Biochemist: The target is acyl carrier protein from Pseudomonadota: MEQVIDKALSDEAIVALLKRAYQFAKPEQADAAGRLTLDSTVESLGIDSLAALEMSGFVEEELDLHFQDDELVAIRSMRDLATLMRKHLDRRH

The starting nanobody, numbered sequentially like the target, is: QVQLVESGGGLVQVGGSLRLSCVVSGSIKRLFIMGWYRQAPGKRREMVADIVGDTDTVYAGSVKGRFTISRDNAKKTSYLQMNNVKPEDTGVYYCRLLRRIAYWGQGTQVTVSS

The two are predicted to dock like this:
Amino acid sequence: MEQVIDKALSDEAIVALLKRAYQFAKPEQADAAGRLTLDSTVESLGIDSLAALEMSGFVEEELDLHFQDDELVAIRSMRDLATLMRKHLDRRH
Amino acid sequence: QVQLVESGGGLVQVGGSLRLSCVVSGSIKRLFIMGWYRQAPGKRREMVADIVGDTDTVYAGSVKGRFTISRDNAKKTSYLQMNNVKPEDTGVYYCRLLRRIAYWGQGTQVTVSS
């Protein structure tokens, strides 16, 4: 009862982290980073294969997570990435 | 090996201010997401504030404009400045560091009296 946390991380906190991950991968795109939402797609953010690896690596390093390759290739939006993050955090709680 | 120690709790009058501190110790270099959570008697533990990286802050609606989370990376410390406190702010306040798992402090009691 007392150890139930609704979410490991709120949507707003996840968006804050993803903005930083995007800015890490694309430092020249500060305006786009500021407009990032969970509805932003990989395509609309201009995320190529290198940027995808840099973003996922940023998240993995900051939260000590490890995403499987088949999980990463399925990501089409920031919401998909948020869901994947929560999957790995919730499983450890 | 990671330990979080809260301090600064106590009795505060309605409308008053209180500052909570949380010091992180142990062999951990990445303190990317830190937060403050609280639990009132008979209630679930709820988020009060998170800080992501150095400056990105997230607050529960009930505390926006009254509470401020901050951090000092050199001291491995996060702070919760509580201003204009209300009776509903009474509870045990917990510091959290989120990595692969959540690390929690022991909690510090805050009691708002009228």

Structural biologist: All structures and binding effects here come from computational prediction, not from bench measurements.

Biochemist: The first trial pairs R96I with I101V in the binder's CDR3. Arg96 hydrogen-bonds to the backbone of target Ala8, and Ile101 rests against target Arg92. Might these make a weaker binder?

Structural biologist: Yes, a much weaker one is predicted, with no reliable pose. Isoleucine's side chain cannot supply that hydrogen bond, though either swap could be responsible.

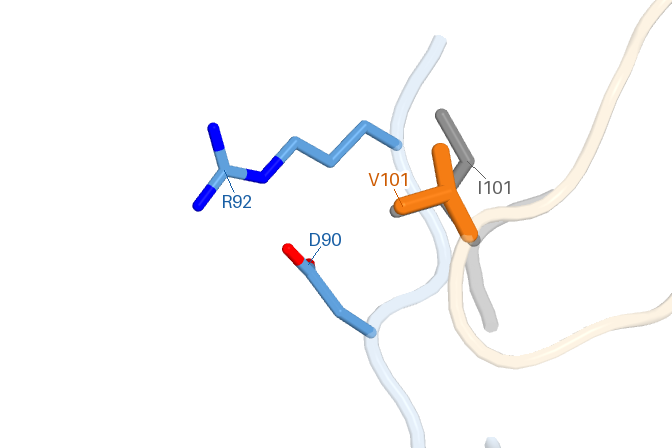
I101V near target Asp90 and Arg92, with the old side chain gray, the new one orange and target residues blue. Each close-up shows one of several predicted models, with close polar atoms joined by dashes; the text follows the consensus of the predictions, so the two can differ.

Biochemist: In CDR2, Val52 touches the target's helical Ala13, Ala16 and Leu17, while Val58 touches Glu12 and Ala13. What's the likely effect of V52H with V58L?

Structural biologist: Likely a large loss in predicted binding. The docking becomes uncertain, perhaps because larger side chains crowd this helix face.

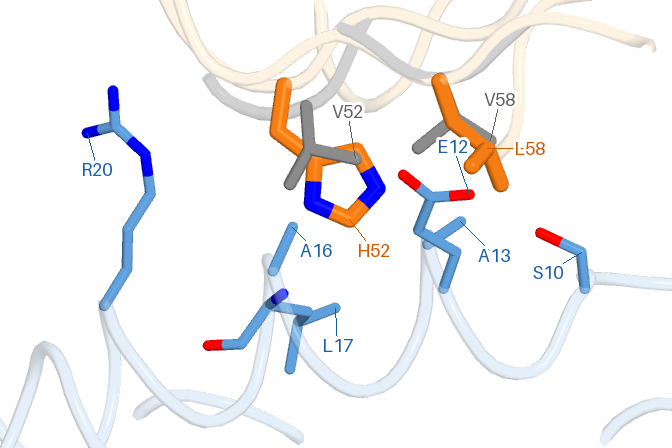
V52H and V58L overlaid on the earlier pose, near target Glu12, Ala13, Ala16 and Leu17.

Biochemist: Good or bad for binding: R96M with L98V? Arg96 holds target Ala8, and CDR3's Leu98 lies against target Leu9 and Leu89.

Structural biologist: Very bad, by prediction, with no settled arrangement. Methionine lacks arginine's hydrogen-bond donors, and valine may fall short of the leucines.

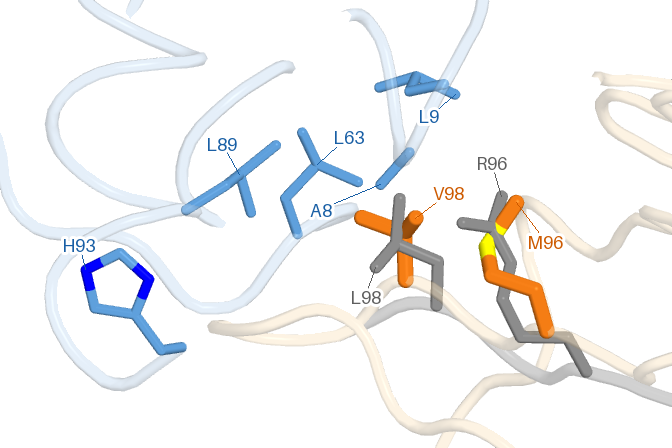
L98V and R96M near target Ala8, Leu9 and Leu89.

Biochemist: CDR1's Ile33 meets target Leu9 and Leu63, and CDR3's Ala102 meets target His93. Would I33F with A102P strengthen the grip?

Structural biologist: No, the modelled grip weakens sharply and the placement is doubtful. The ring may be too bulky, or proline may distort the loop.

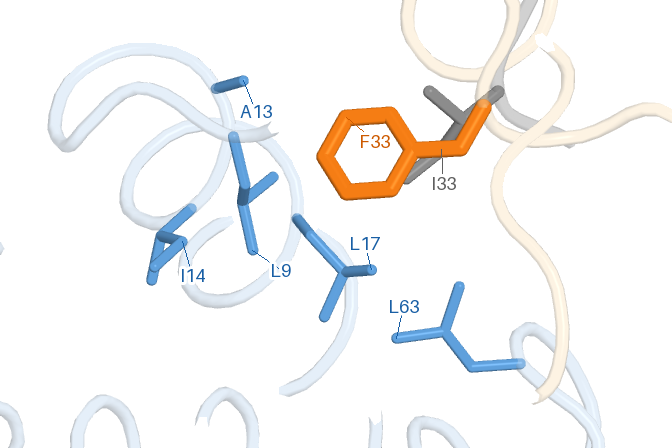
I33F near target Leu9, Leu17 and Leu63.

Biochemist: Are G53L, D56V and R99K a gain in affinity? In CDR2, Gly53 grazes target Arg20, while Asp56 salt-bridges it and touches Ala16. CDR3's Arg99 hydrogen-bonds to the backbone of target Glu61 and Glu62.

Structural biologist: No, predicted affinity falls steeply, without a dependable pose. Losing the charge opposite Arg20 is one plausible cause among these changes.

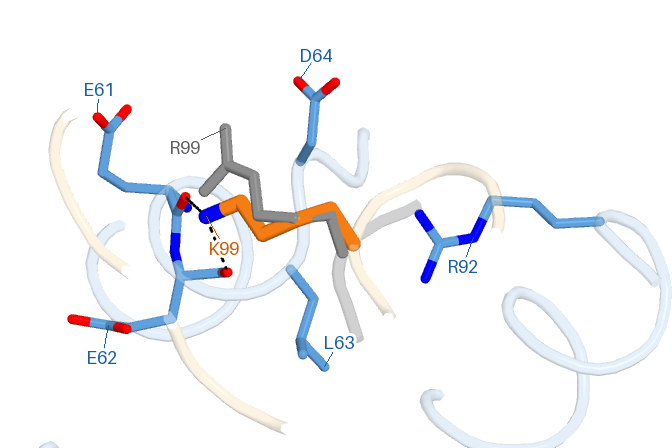
R99K near target Glu61, Glu62 and Asp64.

Biochemist: Next come R30K, V52T and R100A. CDR1's Arg30 salt-bridges target Glu61 and Glu62, and Val52 sits on the Ala13 helix. CDR3's Arg100 pairs backbones with target Leu63, touches Asp64 and Leu65, and lies near the like-charged Arg92. Is this binder weaker?

Structural biologist: Yes, far weaker in the prediction, and not convincingly docked. Threonine's hydroxyl may suit the nonpolar patch poorly, but it isn't tested alone.

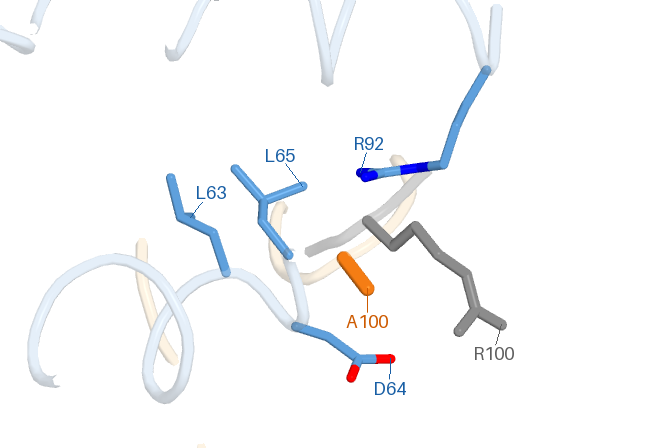
R100A overlaid on the earlier pose, near target Leu63, Asp64, Leu65 and Arg92.

Biochemist: CDR2's Thr55 hydrogen-bonds to target Arg20. What should we expect from T55E?

Structural biologist: A gain in computed binding, so this becomes the incumbent. Glu55 makes no steady contact in this model, so contacts don't explain it. Extra negative charge near Arg20 may help.

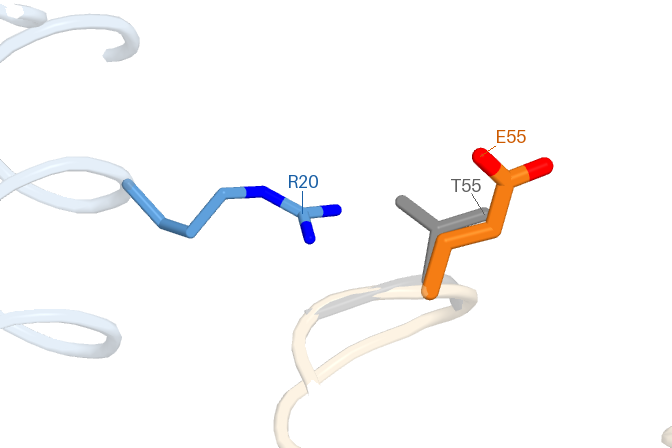
T55E near target Arg20.

Biochemist: With Glu55 in place, are R30Y, I33L and I101L good or bad? Arg30 pairs with target Glu61 and Glu62, Ile33 touches Leu9 and Leu63, and Ile101 now has no steady partner.

Structural biologist: Bad, with a large predicted loss and no trustworthy pose. Tyrosine gives up the positive charge, and leucine's different branching might fit poorly at 33.

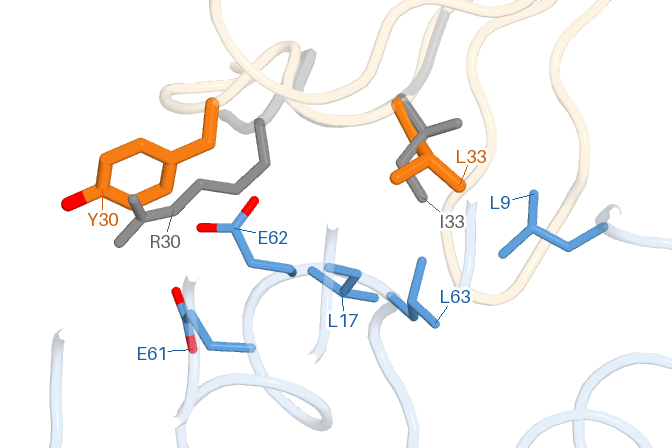
I33L and R30Y near target Leu9, Glu61, Glu62 and Leu63.

Biochemist: Would V58I with R96W tighten the hold? Val58 lies on target Glu12 and Ala13, and Arg96 still bonds to Ala8.

Structural biologist: No, the predicted hold is much looser and its geometry unclear. Isoleucine adds just one carbon, so I suspect the bulky, uncharged tryptophan more.

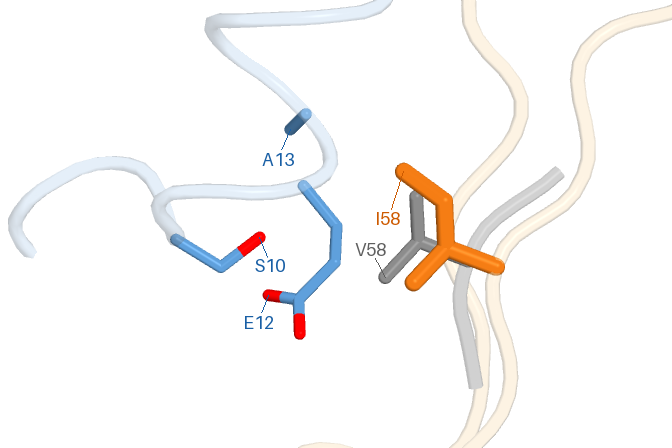
V58I near target Ser10, Glu12 and Ala13.

Biochemist: Do I33F, R99G and I101Q raise affinity? Ile33 contacts target Leu9 and Leu63, Arg99 bonds to the backbone of Glu61 and Glu62, and Ile101 has no stable contact.

Structural biologist: No, computed affinity drops heavily, and no clear pose emerges. Glycine removes Arg99's reach, and the ring at 33 may again be too large.

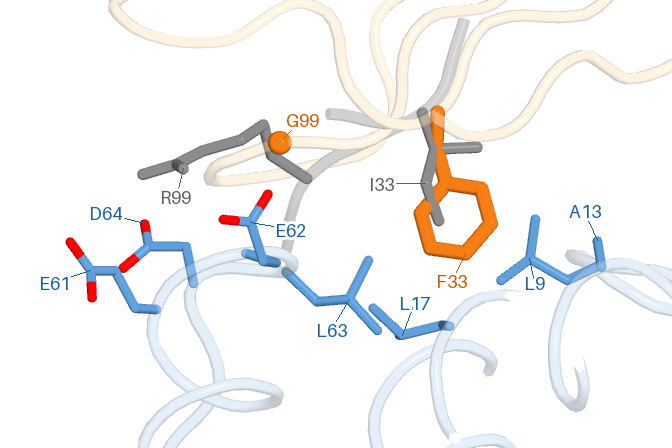
I33F and R99G near target Leu9, Glu61, Glu62 and Leu63.

Biochemist: I wonder whether F32Y, D54Q and A102S weaken the binder. CDR1's Phe32 touches target Leu17, Arg20, Phe58 and Glu62. CDR2's Asp54 only brushes Arg20, and Ala102 now lacks a steady contact.

Structural biologist: Not weaker; predicted stronger, in fact, and all three join the incumbent. Tyr32 keeps those contacts except Arg20, and Gln54 has no steady partner. Ser102 hydrogen-bonds to target Asp90, including through backbone, and binder Arg99 gains contact with target Asp64. The serine's small hydroxyl plausibly helps anchor CDR3, but the swaps share the credit.

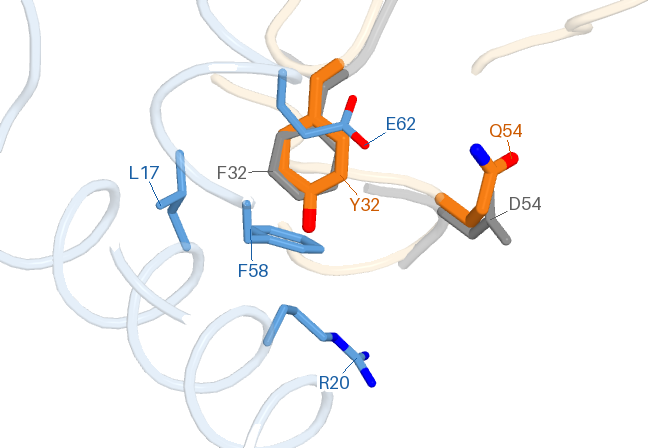
F32Y and D54Q near target Leu17, Arg20, Phe58 and Glu62.

Biochemist: CDR2's Thr57 only skims target Glu12. What's the likely effect of T57K?

Structural biologist: Likely no real change in predicted binding, so the incumbent stays. Lys57 finds no lasting contact, which suggests a peripheral position.

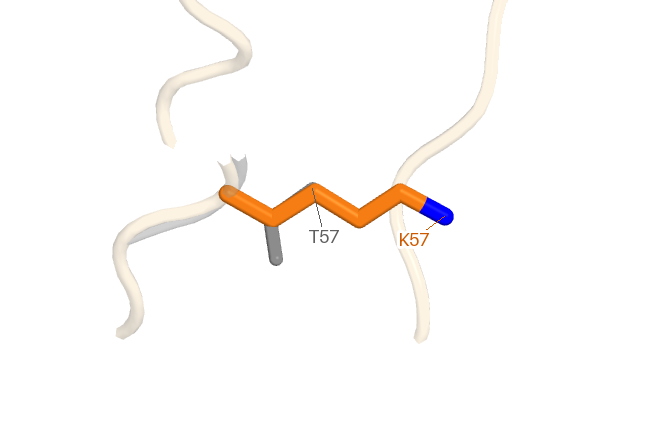
T57K, with no target residue close enough to draw.

Biochemist: Good or bad: R96H with I101L? Arg96 bonds to target Ala8, and Ile101 now lightly touches Asp90 and Arg91.

Structural biologist: Very bad in the model, which cannot place the binder with confidence. Histidine can donate a hydrogen bond but may be too short here.

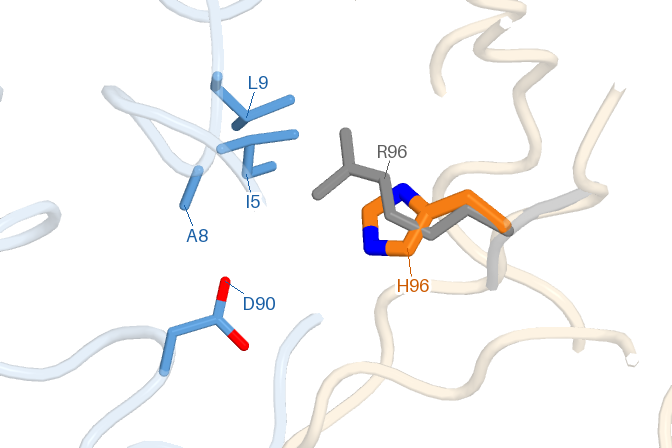
R96H overlaid on the earlier pose, near target Ile5, Ala8, Leu9 and Asp90.

Biochemist: Would D56S, R96F and R99D strengthen the grip? Asp56 pairs with target Arg20 and touches Ala16, Arg96 holds Ala8, and Arg99 now salt-bridges Asp64.

Structural biologist: No, the predicted grip is far weaker, with no credible pose. These side chains cannot keep those polar links, and Asp99 would probably be repelled by the target's acidic stretch.

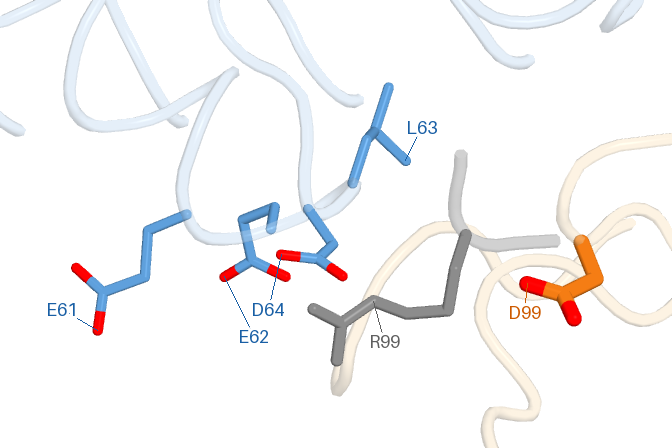
R99D near target Glu61, Glu62 and Asp64.

Biochemist: Is R30K with R100G a gain in affinity? Arg30 salt-bridges target Glu61 and Glu62. Arg100 pairs backbones with Leu63 and Asp90, and touches Asp64 and Leu65.

Structural biologist: Yes, predicted affinity improves, giving a new incumbent. Lys30 touches both glutamates and salt-bridges Glu62. Gly100 loses the packing but keeps the backbone bonds, while binder Arg99 gains target Leu63 and Ile101 settles against Asp90. Glycine may let the loop sit closer, though neither swap is isolated. The earlier loss involving R30K may therefore reflect its companion swaps or a different background.

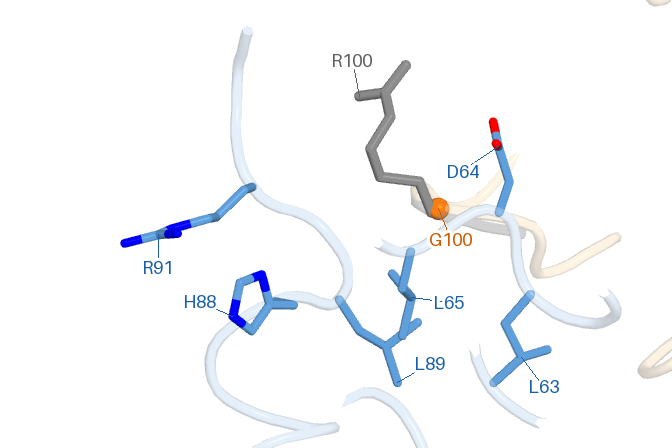
R100G near target Leu63, Asp64, Leu65 and Leu89.

Biochemist: Might R96T, I101Y and S102H make a weaker binder? Arg96 holds target Ala8, Ile101 rests on Asp90, and Ser102 hydrogen-bonds to Asp90.

Structural biologist: Yes, much weaker as predicted, with the pose unresolved. Threonine probably cannot reach Ala8, and the rings may crowd Asp90.

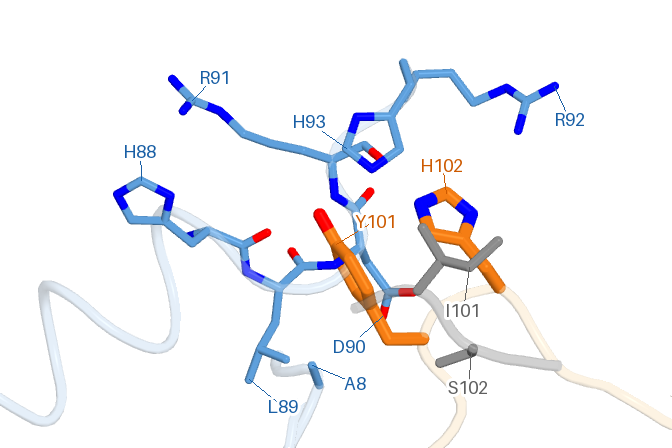
I101Y and S102H overlaid on the earlier pose, near target Leu89, Asp90 and Arg91.

Biochemist: Which design is best overall?

Structural biologist: The incumbent carrying R30K, F32Y, D54Q, T55E, R100G and A102S. It has a confident modelled interface and far better predicted binding than the start: QVQLVESGGGLVQVGGSLRLSCVVSGSIKKLYIMGWYRQAPGKRREMVADIVGQEDTVYAGSVKGRFTISRDNAKKTSYLQMNNVKPEDTGVYYCRLLRGISYWGQGTQVTVSS

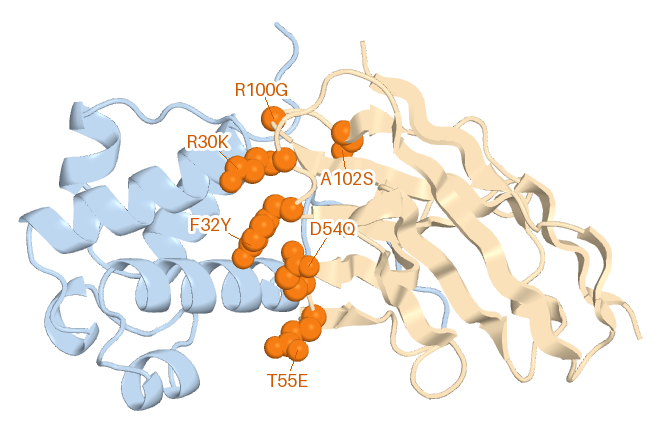
The final complex, target pale blue and binder pale orange, with side chains that differ from the start as orange spheres.

Biochemist: What does this target want from a binder?

Structural biologist: The predictions favor a hydrophobic center bordered by complementary charges. The binder's aromatic Tyr32 covers target Leu17 and Phe58, while aliphatic Ile33 and Leu98 meet Leu9, along with Leu63 and Leu89 respectively. Small valines at 52 and 58 suit the helix around target Ala13.

Around them, the binder's Lys30 and Arg99 face the acidic region from Glu61 to Asp64, and framework Arg44 pairs with target Asp6. Binder Asp56 salt-bridges target Arg20, as does Glu55 in the final model. In CDR3, Arg96 reaches the target's Ala8 backbone, Gly100 pairs backbones with Leu63 and Asp90, and Ser102 offers Asp90 a small polar partner.

The models argue against replacing Arg96, enlarging residues 33, 52 or 58, or removing the charges at 30, 56 and 99. Those changes always come alongside other swaps, so each warning is an inference, with Arg96 the most often implicated.